The starting design was a 118-residue nanobody modelled against a TrmB N-terminal domain-containing transcription regulator from Candidatus Thorarchaeota. Every structure and binding effect described here came from computation, not measurement. Residues are numbered sequentially along each chain, rather than by an antibody scheme.

Target sequence: MSENANLFTKGFENPSDLLCCAFGLRSTEIDTYFALVSGPKTVKQIATLIGRDRSTVQRVIQKLVKKGLIEGEERAFDRGGTYNVYSAISPDEVREEILARLERWYEETRRFLLDPWPEPPG

Starting nanobody: QVQLQESGGGLVQPGGSLRLSCAASGSFSSDDDMGWYRQVPGKERELVATITNGDYLTFADSARGRFTISRGNAKNTVYLQMNNLKPEDTAVYYCWSLRNEIDDAETWGQGTQVTVSS

In silico complex, binder last:
Amino acid sequence: MSENANLFTKGFENPSDLLCCAFGLRSTEIDTYFALVSGPKTVKQIATLIGRDRSTVQRVIQKLVKKGLIEGEERAFDRGGTYNVYSAISPDEVREEILARLERWYEETRRFLLDPWPEPPG
Amino acid sequence: QVQLQESGGGLVQPGGSLRLSCAASGSFSSDDDMGWYRQVPGKERELVATITNGDYLTFADSARGRFTISRGNAKNTVYLQMNNLKPEDTAVYYCWSLRNEIDDAETWGQGTQVTVSS
């Protein structure tokens, strides 16, 4: 996948386009992230909100946790046993991460453009 | 408790349109997520469309492009506009809501019948 290869010509219509490019997410993963932006949820609740089975949601959750976009918290039932509740990293924090990645990309690209390019032997 | 009341169902010819409404009452909050599921007899309920309290939309593939979902200004009502209806859209349509607090508070409406038949 092109990761911002067309920065100068590509327009973004919504946050989903940015998340796809910045974090390599597919639509189900993006749906899951935004389901969690509206509030903390269990796997069952996510599955109902996005219309997917629990095994699919569990796999998506593992990917989003690994990418640092959501985090889990283990909670206890009043009668014993535990369950996990997931929360999205705030959209503001995600926005800041994307901006930081763009700034680093720009600085690295600028350095290559300002450094002398290799000359032919001569 | 949250109570959900659907309306707007009925009999319509193929190609027609219907607008479903769901009104939430009781302990409903504007921070709740809402949506629509449907069920054909003998099958499991399936997603039609949902909308989060932040207006993020999710649609089933069968609904994308033909249906739209929205909330009323007071946010205690959700609407499903169904256009270009097909016989396979025949089902009982259920309103759904989720309280986004720690407790597991999902609520389902009683359902409204939509029949698409020539």
């Amino acid at each position: 996948m092109s990761e911002n290869a067309n920065l100068f010509t590509k327009g973004f219509e919504n946050p989903s386009d940015l998340l796809c490019c910045a974090f390599g997410l597919r639509s189900t993963e993006i749906d899951t992230y935004f389901a969690l932006v509206s509030g903390p949820k269990t796997v069952k609740q996510i599955a109902t909100l996005i219309g997917r089975d629990r095994s699919t949601v569990q796999r998506v959750i593992q990917k989003l946790v690994k990418k640092g976009l959501i985090e889990g918290e283990e909670r206890a039932f009043d009668r014993g046993g535990t369950y996990n509740v997931y929360s999205a990293i705030s959209p503001d924090e995600v926005r800041e991460e994307i901006l930081a990645r763009l700034e680093r990309w720009y600085e690295e690209t600028r350095r290559f453009l300002l450094d002398p390019w290799p000359e032919p032997p001569g | 408790q949250v109570q959900l009341q659907e309306s707007g169902g009925g009999l319509v010819q193929p190609g027609g349109s219907l607008r479903l409404s769901c009104a939430a009452s009781g302990s409903f909050s504007s921070d709740d997520d809402m949506g629509w599921y449907r069920q054909v007899p003998g099958k499991e309920r399936e997603l039609v469309a949902t909308i989060t309290n932040g207006d993020y939309l999710t649609f089933a593939d069968s609904a994308r492009g033909r249906f739209t979902i929205s909330r009323g200004n007071a946010k205690n009502t959700v609407y499903l506009q169904m256009n270009n209806l097909k016989p396979e859209d025949t089902a009982v349509y259920y309103c759904w809501s989720l309280r986004n607090e720690i407790d597991d508070a999902e609520t389902w409406g009683q359902g409204t019948q939509v029949t698409v038949s020539s």

The nanobody lay across two target helices and the loop between them. On one helix, its CDR2 residue Tyr56 hydrogen-bonded to Asp31 and rested on Phe34, while Thr52 and Asn53 met Ser38. On the other, the target's Thr48 and Leu49 were enclosed by the binder's Tyr37, Thr50, Trp96 and Trp108. Between them, the target's Lys41 formed a salt bridge with Asp33 of CDR1 and a hydrogen bond with Asn100 of CDR3.

Each design below added substitutions to the best nanobody so far, the incumbent, and was compared with it.

## Design 1

For the Y56R+L98M+I102V variant, the predicted strength of binding shrank sharply. No reliable complex emerged, so its contacts were unknown. Tyr56 had offered an aromatic ring to the target's Phe34, Leu98 had lain against Lys41 and Gln45, and Ile102 had only grazed Arg75 and Tyr83. Flexible arginine and methionine may have fitted less snugly than the side chains they replaced.

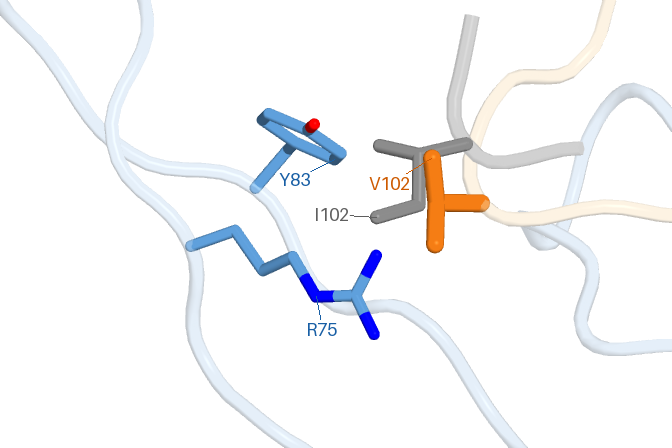
I102V laid onto the incumbent's pose near target Arg75 and Tyr83, with the old side chain gray, the new one orange and target residues blue. In every panel, a dashed line is a polar contact in that particular model; the text goes by what most predictions agree on, which may be fewer bonds.

## Design 2

Versus the incumbent, T50Y+N100L was predicted to bind far worse, and could not be placed with confidence. Thr50 in CDR2 had hydrogen-bonded to the backbone of the target's Leu49, and Asn100 to Lys41. Tyrosine holds its hydroxyl much farther out than threonine, and leucine has no polar side-chain atoms, so both bonds were plausibly lost.

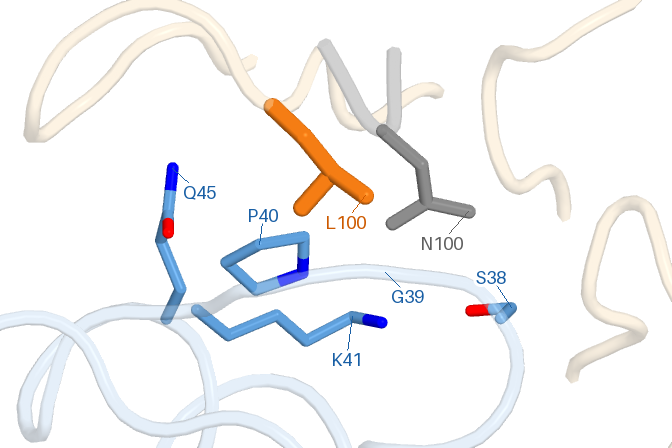
N100L beside target Ser38, Gly39, Pro40 and Lys41.

## Design 3

Against the target, the D33Y+T50R+I102F variant was predicted to perform far worse than the incumbent. Its placement was uncertain. Asp33 had engaged the target's Ser38, Lys41 and Leu49, and tyrosine removed its charge. Arginine at 50 added bulk and positive charge beside Leu49. Either could have disrupted the fit, though the larger ring at 102 could also have contributed.

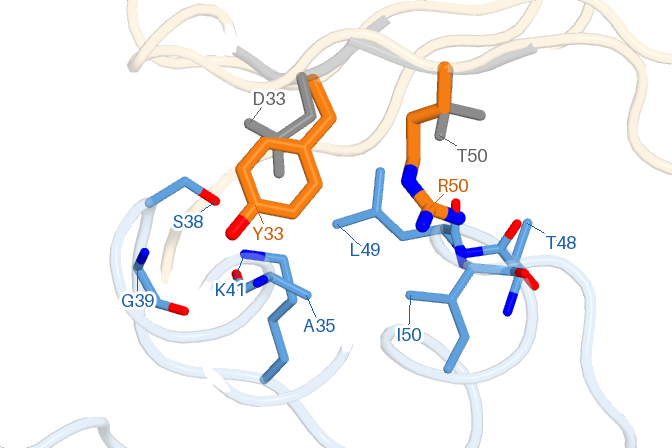
D33Y and T50R laid onto the incumbent's pose near target Ser38, Lys41 and Leu49.

## Design 4

For D33E+Y56F, computed binding strength fell steeply, leaving no dependable structure. Both substitutions looked conservative. However, glutamate reaches farther than the aspartate that had paired with the target's Lys41, and phenylalanine lacks the hydroxyl that Tyr56 had offered to Asp31. Hydrogen bonds depend on distance and direction, so even similar residues may have been poor replacements.

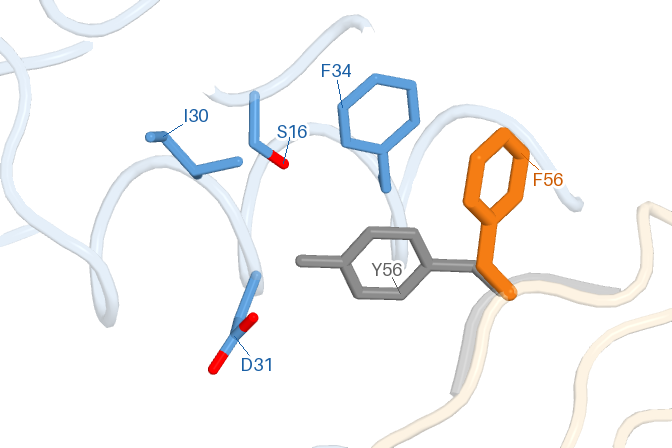
Y56F laid onto the incumbent's pose near target Asp31 and Phe34.

## Design 5

Compared with the incumbent, N100D+E106D was expected to bind much more weakly, and its orientation was unresolved. Asn100 had hydrogen-bonded to the target's Lys41, whereas Glu106 had merely brushed Thr48. Aspartate might seem a natural partner for lysine, but Asp33 already served that role. A second nearby negative charge, or the loss of asparagine's hydrogen-bond donor, may have been costly.

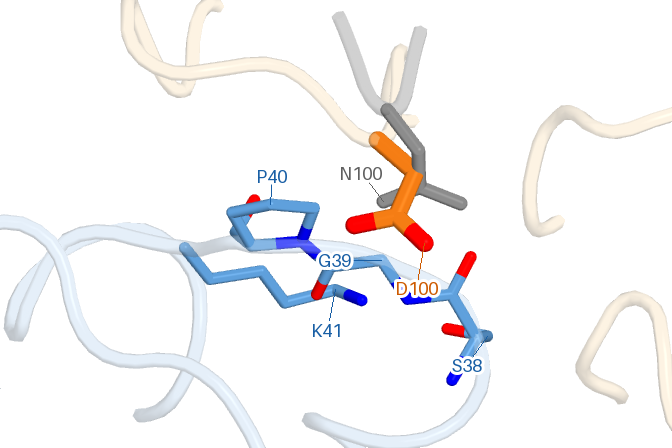
N100D laid onto the incumbent's pose near target Ser38 and Lys41.

## Design 6

The N53F+N100G+I102N variant performed far below the incumbent in the predictions. It yielded no trustworthy arrangement. Phenylalanine could not supply a side-chain hydrogen bond like Asn53's to the backbone of the target's Ser38, and glycine left nothing to reach Lys41. Together with the polar replacement for Ile102, glycine may also have altered the shape of CDR3.

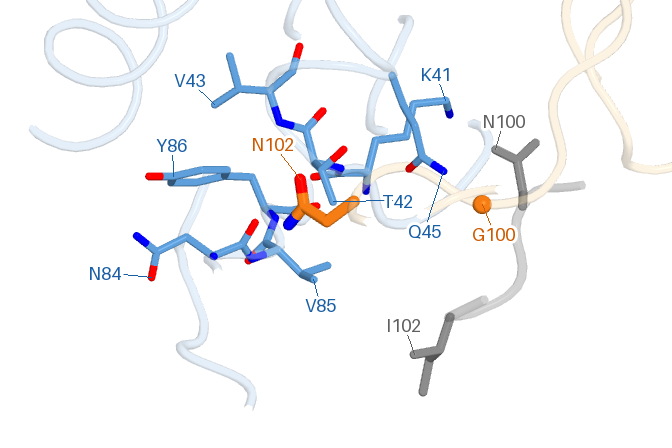
I102N and N100G laid onto the incumbent's pose near target Lys41, Thr42 and Gln45.

## Design 7

With N100Y+D104L, predicted binding weakened greatly, and the model settled on no convincing complex. Asp104 had lacked a lasting target contact, so suspicion fell more naturally on position 100, where a large ring replaced the small amide bonded to the target's Lys41. An effect of Leu104 on the loop remained possible.

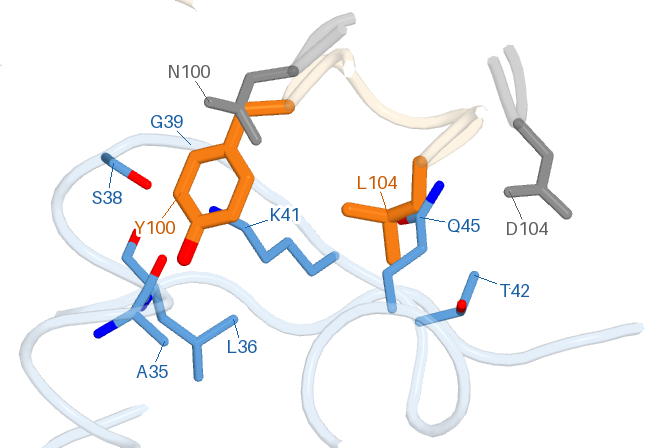
N100Y and D104L laid onto the incumbent's pose near target Ser38, Lys41 and Gln45.

## Design 8

Versus the incumbent, N53H+D103E+A105S was predicted to bind about equally well. His53 preserved asparagine's hydrogen bond to the backbone of the target's Ser38. In CDR3, Glu103 reached Phe77, and Ser105 turned a glancing contact with Gln45 into a hydrogen bond. The unchanged Glu101 also engaged the target's Pro40 and Arg75. These additions brought no clear gain, perhaps because polar groups must shed water to pair, and the starting design stayed the incumbent.

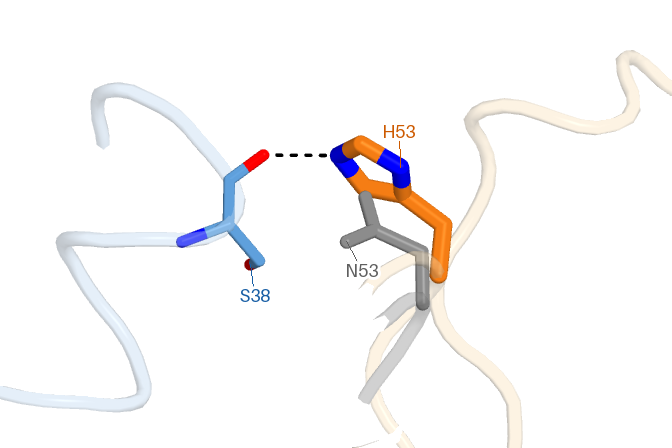
N53H beside target Ser38.

## Design 9

Against the target, D33G+L98G fared far worse than the incumbent in the calculations, with no credible binding position. Glycine removed Asp33's salt bridge to the target's Lys41 and Leu98's packing against Lys41 and Gln45. This probably left the lysine poorly supported and made both binder loops more flexible.

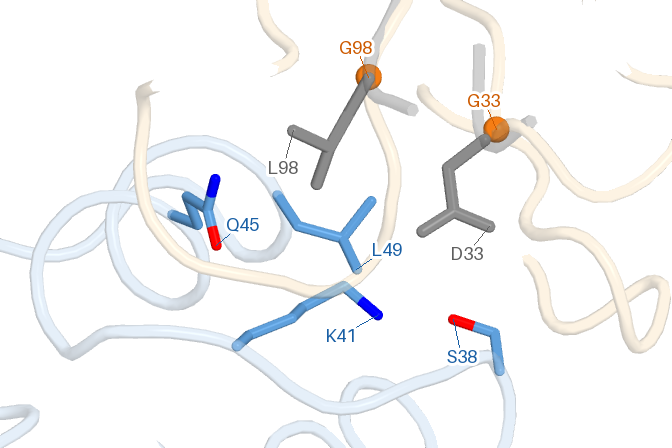
D33G and L98G laid onto the incumbent's pose near target Ser38, Lys41, Gln45 and Leu49.

## Design 10

For the D104V+E106D variant, the predicted strength of binding grew, and it became the incumbent. Val104 just reached the target's Gln45, and Asp106 skimmed Thr48 as glutamate had. Such faint contacts did not explain the gain, though a change in CDR3's preferred shape might have. E106D had also appeared in design 5, which now made N100D the likelier cause of that loss.

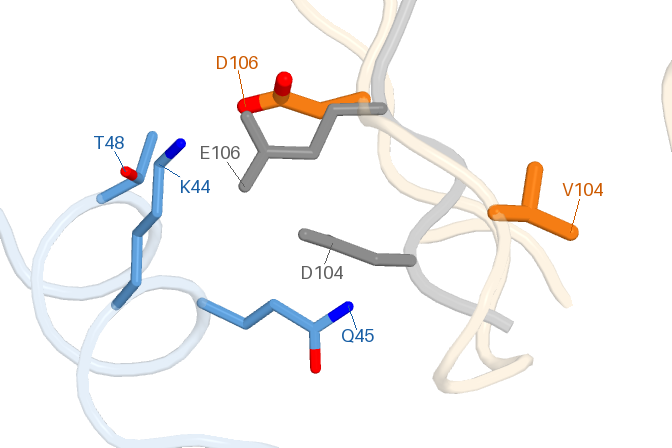
E106D and D104V near target Lys44, Gln45 and Thr48.

## Design 11

Relative to the new incumbent, N53H+T58V+I102Y was modelled as binding about as well, and was not kept. His53 again held the backbone of the target's Ser38. Val58 in CDR2 touched Asp31 instead of Ile50, which the binder's Leu47 picked up. Ile102 had by now settled against the target's Pro40, Lys41, Tyr83 and Val85, but tyrosine retained only Tyr83. Gains and losses may have cancelled.

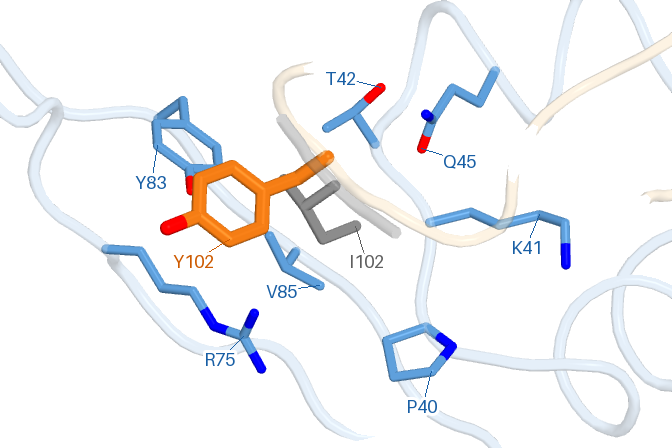
I102Y near target Pro40, Lys41, Tyr83 and Val85.

## Design 12

Against the target, the T58V+D103P+V104D variant was predicted to perform better than the incumbent, and replaced it. Val58, similar in shape to threonine but nonpolar, kept its contact with the target's Ile50 and added Asp31, while the binder's Leu47 also met Ile50. Where Asp103 had made no stable contact, proline rested on Phe77 and Tyr83 in the target's strands. The restored Asp104 formed a salt bridge with Lys44.

Neighbouring contacts shifted too. The binder's Ile102 left Pro40, Tyr83 and Val85, while Glu101 packed against Pro40 and made a backbone-to-backbone hydrogen bond with it. Proline may have stiffened CDR3 in a useful shape, but no substitution was tested alone.

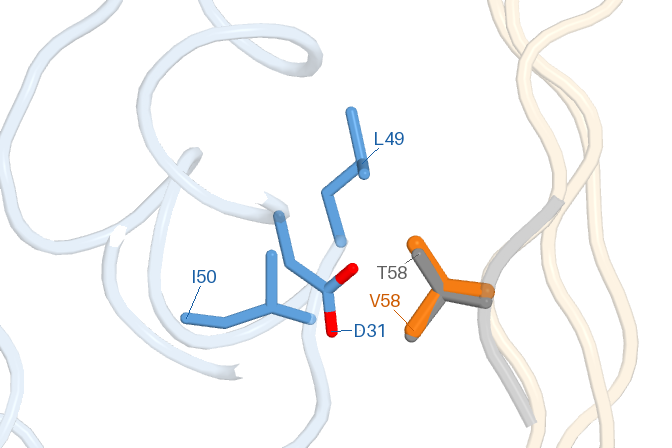
T58V near target Asp31, Leu49 and Ile50.

## Design 13

For Y56F+W96Y+E101F, computed binding strength declined. Phe56 still lay against the target's Asp31 and Phe34 but lost the hydrogen bond to Asp31. Tyr96 covered Thr48 and Leu49, as tryptophan had. Phe101 touched Gly39 and Pro40, giving up glutamate's salt bridge to Arg75 and the backbone bond to Pro40. The binder's Thr52 also lost touch with Leu49, and Leu98 with Lys41. Nonpolar contact apparently could not make up for the missing polar bonds.

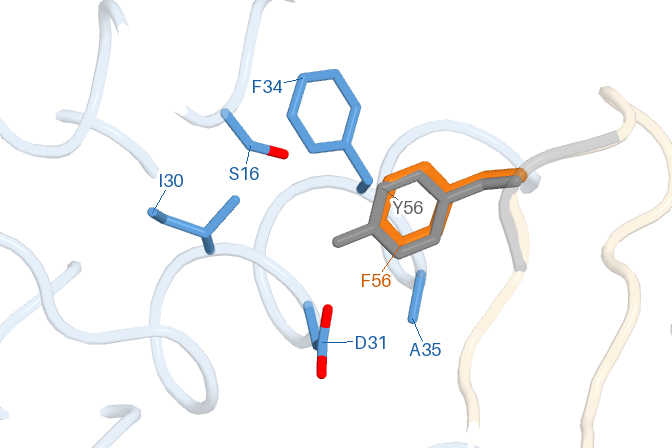
Y56F near target Ile30, Asp31 and Phe34.

## Design 14

Versus the incumbent, T50L+V58R+E101Q was predicted to bind far worse. No well-defined complex resulted. Leucine removed the hydroxyl with which Thr50 could bond to the backbone of the target's Leu49. Arginine put a long, charged chain where valine had met Asp31 and Ile50, and glutamine could not form Glu101's salt bridge with Arg75. Any of these could have contributed.

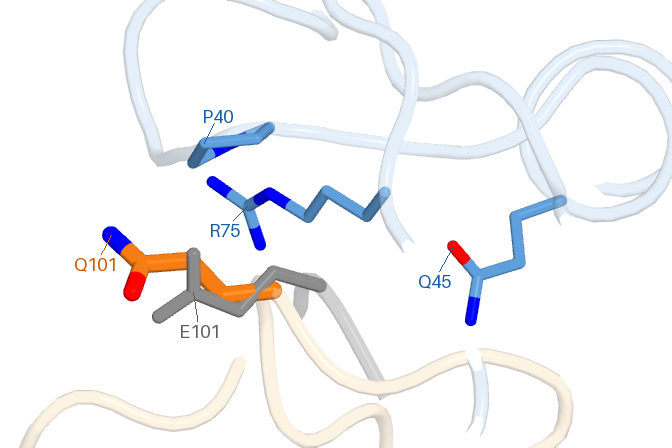
E101Q near target Pro40, Gln45 and Arg75.

## Design 15

The T52L+Y56K+N100Y variant fell far short of the incumbent in predicted performance, and its position on the target was unclear. Thr52 had nestled against the target's Ser38 and Leu49, while Asn100 had touched Gly39 and hydrogen-bonded to Lys41 and the Ser38 backbone. Larger residues may have crowded both sites. Lys56 could in principle have paired with Asp31, but offered Phe34 no ring.

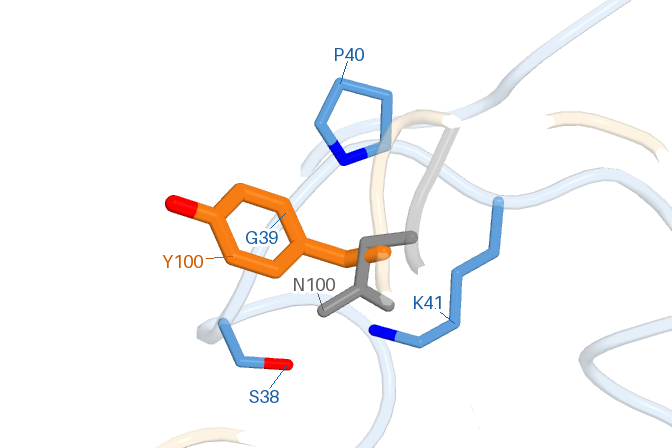
N100Y beside target Ser38, Gly39, Pro40 and Lys41.

## Design 16

For the Y56R+I102T variant, predicted binding strength dropped sharply. Yet Arg56 formed a salt bridge with the target's Asp31, hydrogen-bonded to Ser16 and still touched Phe34. Thr102 kept isoleucine's backbone hydrogen bond to Gln45. The contacts therefore did not account for the loss. Tyrosine's rigid ring may simply have fitted better, and an added salt bridge was no guarantee of improvement.

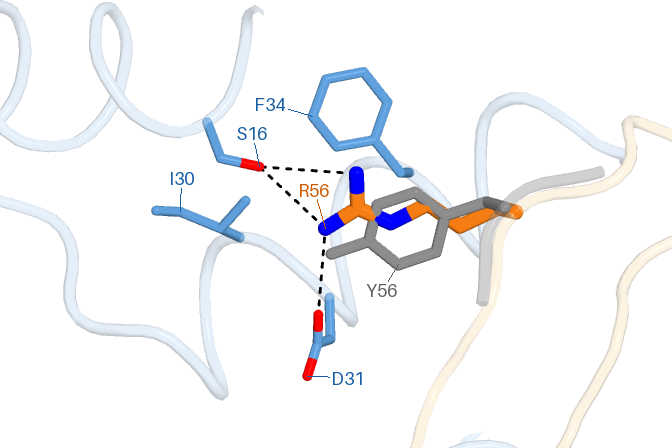
Y56R near target Ser16, Asp31 and Phe34.

## Design 17

Compared with the incumbent, T52I+N100S was expected to bind worse. Ile52 touched the target's Ala35 instead of Ser38 and Leu49. Ser100 lay against Gly39 and Lys41 but lacked asparagine's hydrogen bonds to Ser38 and Lys41. The binder's Leu98 gained contact with Leu49, but Asn53 lost its bond to the Ser38 backbone and Glu101 its salt bridge to Arg75. The disturbance seemed to spread through the surrounding polar network.

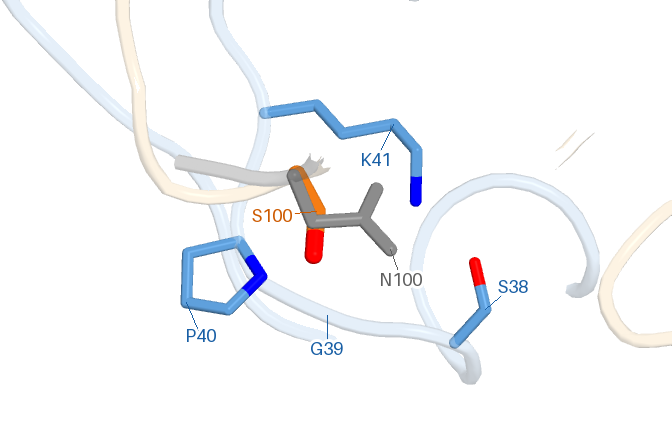
N100S beside target Ser38, Gly39, Pro40 and Lys41.

## What the predictions favored

Design 12 was the best overall, with a confidently modelled interface and far better predicted binding than the start. It differed from the starting nanobody by T58V+D103P+E106D, since position 104 had returned to aspartate.

Final nanobody: QVQLQESGGGLVQPGGSLRLSCAASGSFSSDDDMGWYRQVPGKERELVATITNGDYLVFADSARGRFTISRGNAKNTVYLQMNNLKPEDTAVYYCWSLRNEIPDADTWGQGTQVTVSS

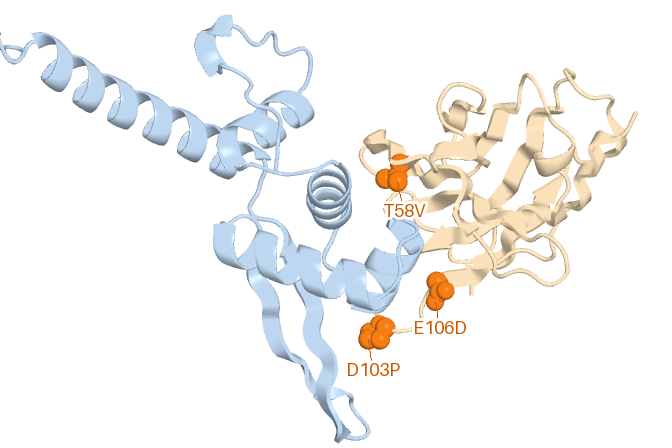
The final complex, with the target pale blue, the binder pale orange and side chains that differ from the start shown as orange spheres.

The predictions favored compact polar residues around the target's Ser38 and Lys41: an acidic Asp33, the amide of Asn100, a small Thr52, and asparagine or histidine at 53. Tyr56 suited Asp31 and Phe34 by combining a hydroxyl with a ring. The target's Thr48 and Leu49 were covered by Tyr37, Thr50, Trp96 and Trp108, with Tyr37 and Thr50 bonding to their backbone and Leu98 packing against Lys41 and Gln45 nearby.

The room for improvement lay at the edges. The best design placed nonpolar Val58 against the target's Ile50, Pro103 against Phe77 and Tyr83, and acidic Glu101 and Asp104 opposite Arg75 and Lys44.

Because substitutions always came in groups, the cautions for individual positions remain inferences. Still, every design that replaced Asp33, Thr50, Thr52, Tyr56, Leu98 or Asn100 was predicted to bind worse. The predictions favored leaving that core intact, avoiding extra bulk, glycine or altered charge within it, and exploring the rim of CDR2 and the outer part of CDR3.